# Mutating an antibody Fv against a bacterial calcium-binding protein

How do you grip a surface where acidic side chains sit among greasy ones? Carboxylates are costly to pull out of water without a polar partner, while nonpolar groups prefer to be covered. Our target, a bacterial calcium-binding protein, mixes both across a loop and its neighboring helices.

Target sequence: MSSEIEDRISMEIIVDCYEPEEVAMGWYYYLESKLNFPFIAASTVGKSELTIIGLADEEDCLSHMYVLVDLNGDDEFLFPLENIAPINATAEESQAIADWKYWVFKLGGL

Starting Fv: VH: QITLKESGPTLVKPTQTLTLTCSFSGFSGSIEGMSVGWIRQPPGKALEWLALISMLSREYHTTSLKTRLTISKDTSKNQVVLTMTNMDPVDTATYYCARLFPSAPSGDVMFGIWGQGTTVTVSS VL: ELVLTQPPSVSAAPGQKVTISCSGSSSNFGDYYISWYQQLPGTAPKLLIYDNNRRFSGIPDRFSGSKSGTSATLGITGLQTGDEADYYCGTEDKSLRTYVFGGGTELTVL

Predicted complex (target, then binder):
Amino acid sequence: MSSEIEDRISMEIIVDCYEPEEVAMGWYYYLESKLNFPFIAASTVGKSELTIIGLADEEDCLSHMYVLVDLNGDDEFLFPLENIAPINATAEESQAIADWKYWVFKLGGL
Amino acid sequence: QITLKESGPTLVKPTQTLTLTCSFSGFSGSIEGMSVGWIRQPPGKALEWLALISMLSREYHTTSLKTRLTISKDTSKNQVVLTMTNMDPVDTATYYCARLFPSAPSGDVMFGIWGQGTTVTVSS
Amino acid sequence: ELVLTQPPSVSAAPGQKVTISCSGSSSNFGDYYISWYQQLPGTAPKLLIYDNNRRFSGIPDRFSGSKSGTSATLGITGLQTGDEADYYCGTEDKSLRTYVFGGGTELTVL
């Protein structure tokens, strides 16, 4: 099934990517360019509200996309991007996260 | 919206080195992460893939021409540069650059945006 | 190295259907994903079909692709005189990290 999301992934998000690590970096740069940090999100695997303070470092995202969750201002932990739902996202931010969720849940991920 | 255009000499003598450039336009930014394949077509003959430079600037070449081809990025000019050494009359062809697209479902690759092509004649 | 073989030419009348075949030299050709390119006279190639049967953006649905066994097929229905062109199949040879085009098929609309 061809869709607008699949076309965007192929022609915008992972365009130019040949190696698996390049595909991961295509996603990283796309998400970095579209998401504005910090923001509040709900966990989709629980009922927690999370403060998202950034994407994880590139080297931590070579096989999956993770966000950094703030833990009481003292610490932080990695959390899978597909497991959040932003509370007050712009249309652009919502689309970028939906694209990643489509990639993970419909196309099998990285 | 993004367009590619090949440029370089139209006539090259045997044994000389051919340098072709692929210029990107229709966007604002750098080509640093962009990948380009080079394909040629001798008059009246089939397309022949030559080389690719990937997002992270790794080079790939057709087996038969591996020792003659070099491909690089010049990000200051938003250009990809192909160099082919020791030109011969059989290398007379139209040369195309094209941007690489992977398929999201399969991971296969294809060339989705092509330049117009530039014709190179190799003759003494 | 993988070799893709196409008939040198095909022809059909306006309004008819034509098929163009692409066969591979390797016994594992069934694992490859085939793209199709159109080259109108005096112009650069244009991507029509990828992943055996998916239309690229902007390509009308009278162009279709399929693949079975060791053969892939481009189908064109409702032939128009503007469809006169050369058609190429192509695929990545993942073992050699190279790309391969078929020999091309000249379509004449009589």

All structures and outcomes here are computed, not measured, so read every effect on binding as a prediction. HC and LC mark the antibody's heavy and light chains, each numbered sequentially, and residues without a chain label belong to the target. Each step is compared with the parent sequence, meaning the best design so far.

## Step 1: HC F101→G

How should this CDR-H3 variant rank against the parent sequence?

Result: Far below it in predicted binding.

HC F101 lays its ring against target M11 and V15. Glycine has no side chain to cover that nonpolar patch, which probably explains why the variant finds no reliable docking position.

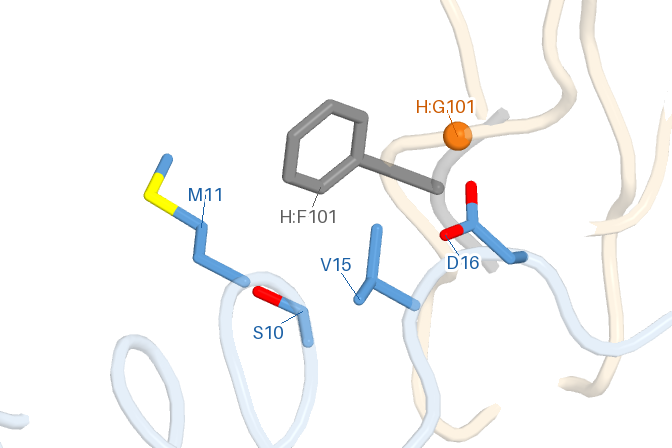
HC F101→G near target S10, M11, V15 and D16, with the old side chain gray, the new one orange and target residues blue. Here and below, any dashes link polar atoms that lie close in one sampled model; the text counts only contacts that most of the models share.

## Step 2: HC Y60→N

Is this CDR-H2 mutation likely to harm binding?

Result: Yes, it is predicted to be very harmful.

HC Y60 rests against target Y18 and hydrogen-bonds to E19. With asparagine, no convincing complex emerges. A short polar amide is plausibly a poor neighbor for the ring of Y18.

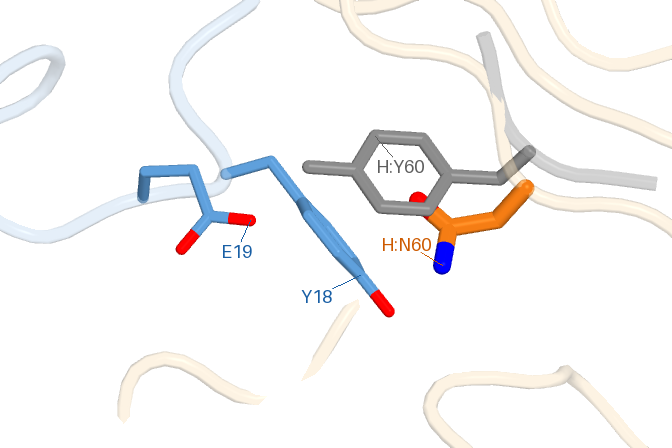
HC Y60→N beside target Y18 and E19.

## Step 3: HC R99→Y

Can this CDR-H3 variant out-bind the parent sequence?

Result: No, it is predicted to fall far short.

HC R99 forms a salt bridge with target D16 and also touches V15. Tyrosine offers bulk without positive charge, and the variant's placement becomes uncertain. Losing the charge pair is a likely cause.

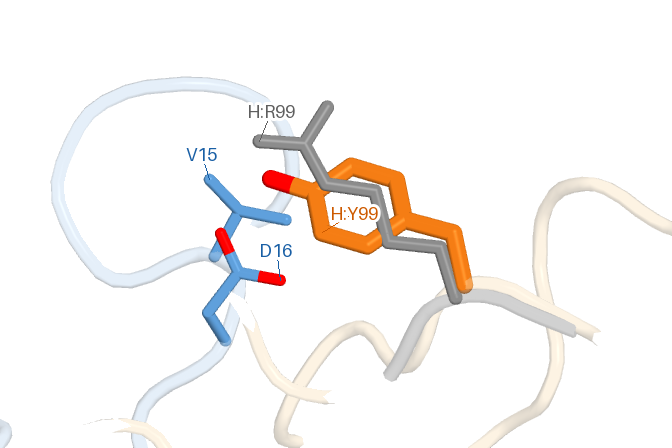
HC R99→Y near target V15 and D16, with the variant laid onto the parent's pose.

## Step 4: HC G33→R

Where should this CDR-H1 variant rank against the parent sequence?

Result: Far above it in predicted binding, and it becomes the parent sequence.

Glycine only grazes target D16, whereas arginine reaches Y29 and lies against it. Arginine's long chain and flat, charged tip suit aromatic rings, and its charge may also help near so acidic a surface.

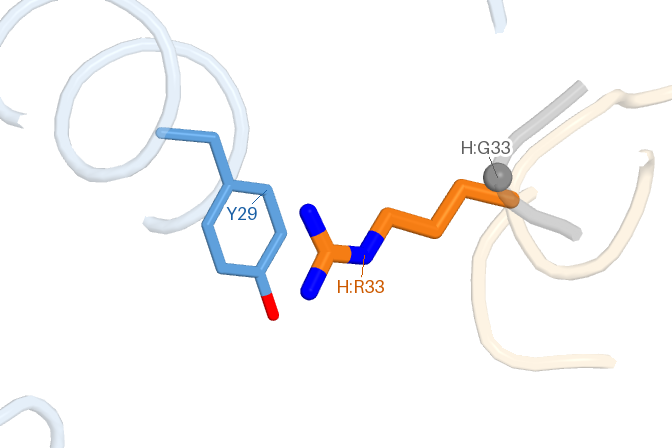
HC G33→R beside target Y29.

## Step 5: HC R33→D

Is aspartate at the same position likely to hurt binding?

Result: Yes, a large loss is predicted.

The arginine's contact with target Y29 gives way to a faint brush with Y29 and D16. Aspartate is probably too short to cover the ring, and it brings negative charge toward an acidic target.

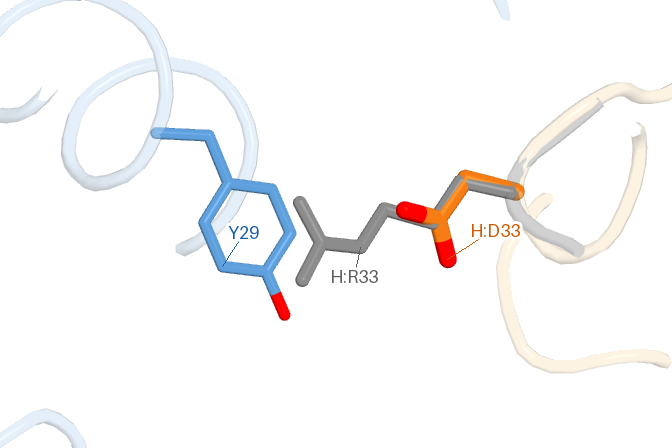
HC R33→D beside target Y29.

## Step 6: HC M55→H

Can histidine here in CDR-H2 beat the parent sequence?

Result: No, its modeled binding falls far short.

HC M55 nestles among target D16, C17, E22 and M25, while its backbone hydrogen-bonds to D16 and E22. The histidine variant has no trustworthy bound arrangement. A rigid polar ring may fit badly where an aliphatic chain sits comfortably.

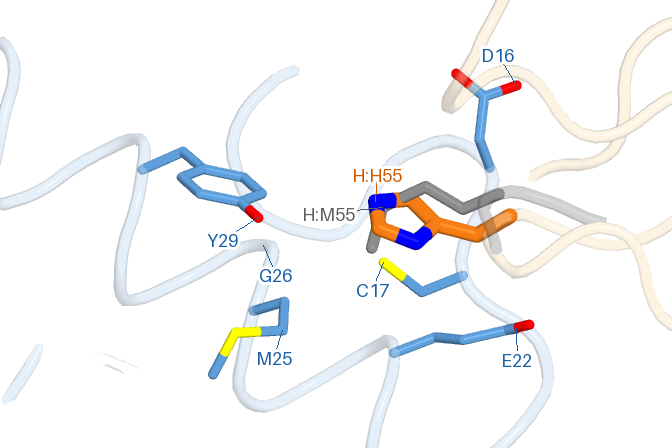
HC M55→H among target D16, C17, E22, M25, G26 and Y29.

## Step 7: LC R97→I

How should this CDR-L3 variant rank against the parent sequence?

Result: Far below it in computed binding.

LC R97 contacts target Y18 and forms a salt bridge with E19. Isoleucine still touches Y18 and adds a hydrogen bond to it through its own backbone. That apparently cannot repay the lost pairing with E19.

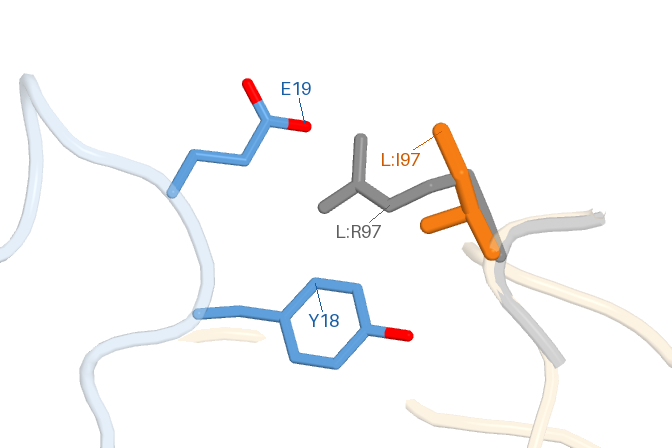
LC R97→I beside target Y18 and E19.

## Step 8: HC S35→K

Is this CDR-H1 mutation likely to be harmful?

Result: Yes, predicted binding suffers greatly.

HC S35 holds target D16 through hydrogen bonds involving both side chain and backbone. Lysine could in principle pair with an aspartate, yet the variant cannot be placed with confidence. It is probably too long for this close fit.

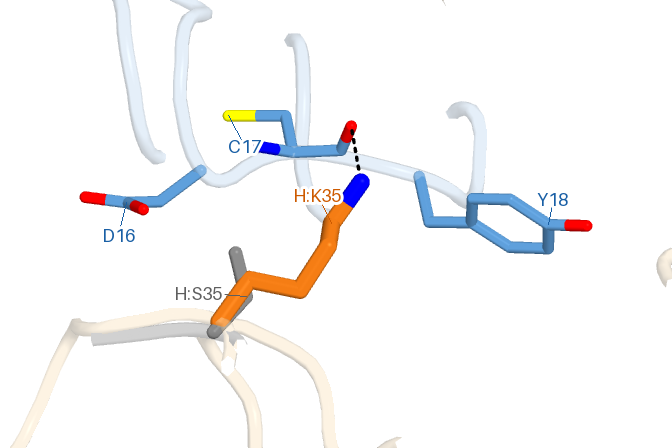
HC S35→K near target D16, C17 and Y18.

## Step 9: HC R33→Y

Can tyrosine here in CDR-H1 out-bind the parent's arginine?

Result: No, it is expected to fall far short.

The antibody shifts on the target. Tyrosine meets target I87 in place of Y29, and HC M55 stops packing against D16. Size alone seems insufficient here, so arginine's charge or flexibility may matter.

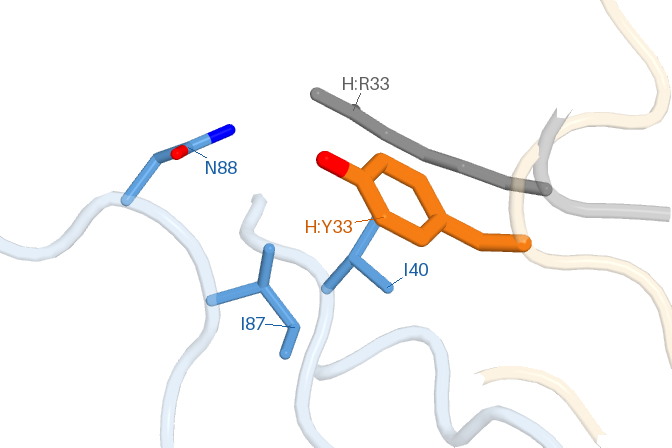
HC R33→Y near target I40, I87 and N88, with the old binder laid onto the new pose.

## Step 10: HC M55→L

Where should this CDR-H2 variant rank?

Result: About level with the parent sequence in predicted binding, so methionine stays.

Leucine preserves the backbone hydrogen bonds and the packing against target D16, C17 and E22. It loses M25, while HC P102 gains contact with C17. Set beside histidine, this suggests that nonpolar, aliphatic character matters more than methionine itself.

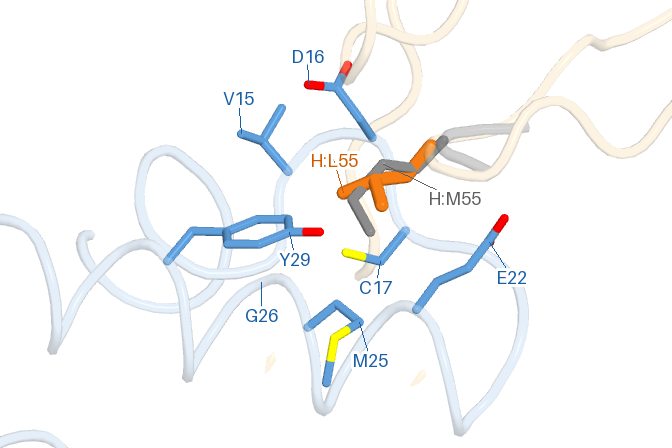
HC M55→L among target V15, D16, C17, E22, M25, G26 and Y29.

## Step 11: HC P105→V

Is this CDR-H3 mutation likely to harm binding?

Result: No, it is predicted to help, and it joins the parent sequence.

Proline only skims target E6, S10 and L107. Valine settles against E6, and HC P102 picks up C17. The branched side chain, or release from proline's backbone constraint, may seat the loop better.

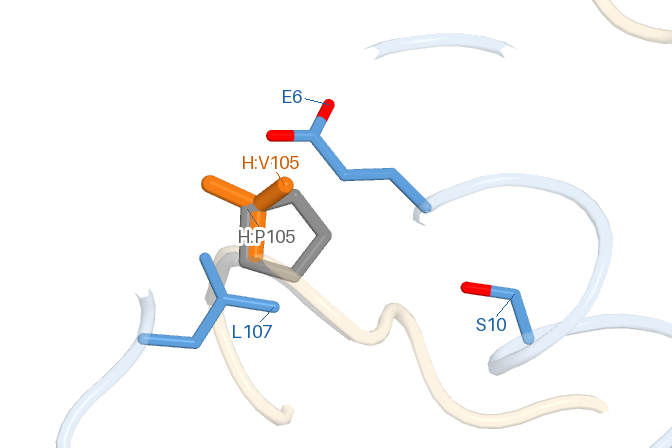
HC P105→V near target E6, S10 and L107.

## Step 12: HC P102→K

Can lysine here in CDR-H3 out-bind the parent sequence?

Result: Yes, it is predicted to, and the mutation is carried forward.

Proline touches target I14, V15 and C17, with a backbone hydrogen bond to S10. Lysine keeps I14 and C17, gives up V15 and S10, reaches V23 and hydrogen-bonds to the backbone of Y18. Its nonpolar stem and donor tip plausibly suit this mixed surface, even without a salt bridge.

Other contacts adjust too. HC M34 gains contact with D16, and HC S35 trades a bond to the D16 side chain for one to its backbone. HC M55 loses its backbone bond to D16, and HC A104 leaves E6.

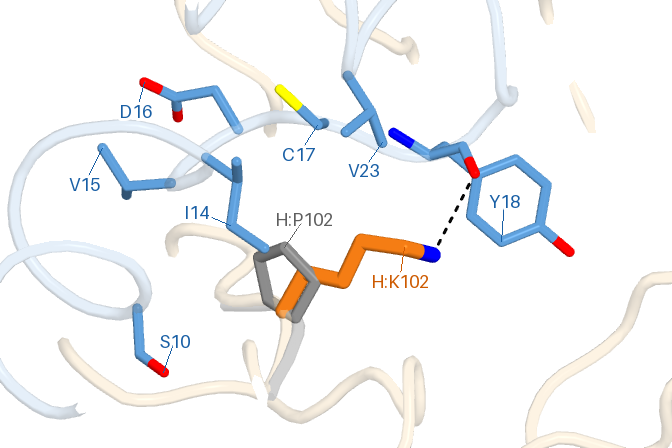
HC P102→K among target S10, I14, V15, D16, C17, Y18 and V23.

## Step 13: HC Y60→V

How should valine here in CDR-H2 rank against the parent sequence?

Result: Roughly level in modeled binding, so tyrosine stays.

Valine still touches target Y18 but loses the hydrogen bond to E19. Nearby, HC M55 regains M25 and its backbone bond to D16, HC S35 switches back to the D16 side chain, and HC M34 leaves D16. Given the asparagine result, nonpolar contact with Y18 seems more important than the bond to E19.

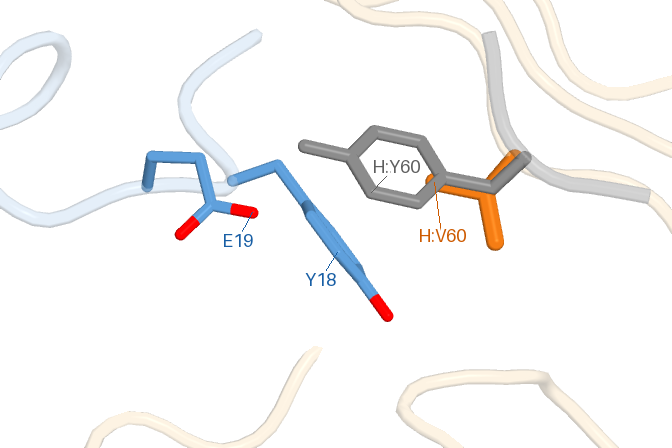
HC Y60→V beside target Y18 and E19.

## Step 14: HC R99→I

Is isoleucine here in CDR-H3 likely to hurt binding?

Result: Yes, the predicted harm is severe, and arginine stays.

The salt bridge to target D16 disappears, and no dependable complex forms in the prediction. Aromatic and aliphatic replacements both fare badly, which points to a need for positive charge.

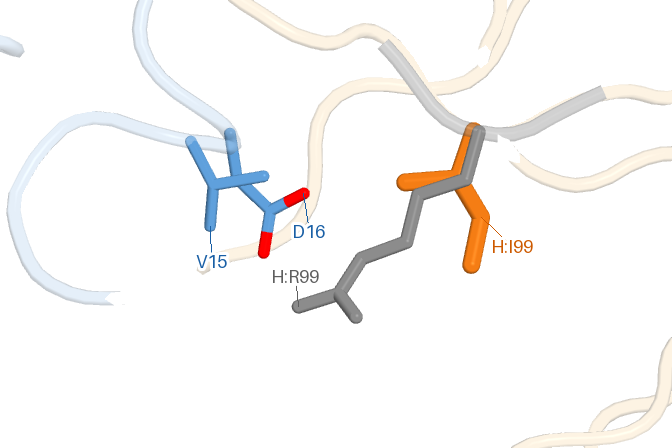
HC R99→I near target V15 and D16.

## The resulting design: HC G33→R + P102→K + P105→V

The best design of the series carries these three mutations and ranks far above the start in predicted binding, with a confidently modeled interface.

Final Fv: VH: QITLKESGPTLVKPTQTLTLTCSFSGFSGSIERMSVGWIRQPPGKALEWLALISMLSREYHTTSLKTRLTISKDTSKNQVVLTMTNMDPVDTATYYCARLFKSAVSGDVMFGIWGQGTTVTVSS VL: ELVLTQPPSVSAAPGQKVTISCSGSSSNFGDYYISWYQQLPGTAPKLLIYDNNRRFSGIPDRFSGSKSGTSATLGITGLQTGDEADYYCGTEDKSLRTYVFGGGTELTVL

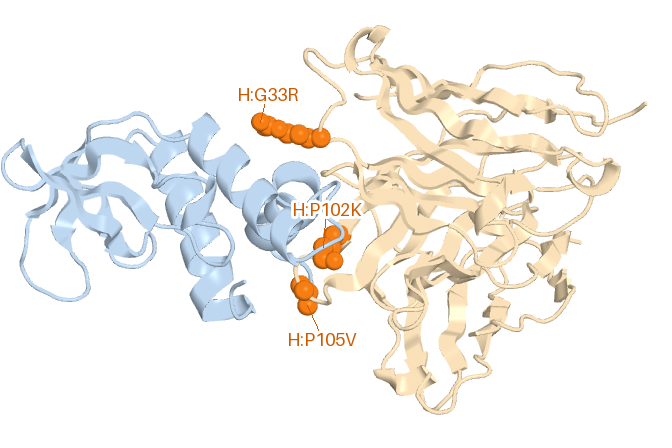
The whole final complex, with the target pale blue, the binder pale orange and side chains that differ from the start as orange spheres.

## What this target wants

The predictions favor well-placed partners for the target's acidic loop: arginine at HC 99 and a small serine at HC 35 for D16, and arginine at LC 97 for E19.

Around these, they favor nonpolar cover. HC F101 covers M11 and V15, methionine or leucine at HC 55 sits by C17 and E22, and tyrosine or valine at HC 60 meets Y18. Valine at HC 105 adds contact with E6. Long, basic side chains are favored at HC 33, where arginine reaches Y29, and at HC 102, where lysine reaches the backbone of Y18.

The predictions argue against removing the salt bridges to D16 and E19, stripping the side chain from HC 101, or making HC 55 or HC 60 more polar. They also disfavor aspartate or tyrosine at HC 33 and lysine at HC 35. Even on this acidic target, positive charge appears to help only where the side chain fits.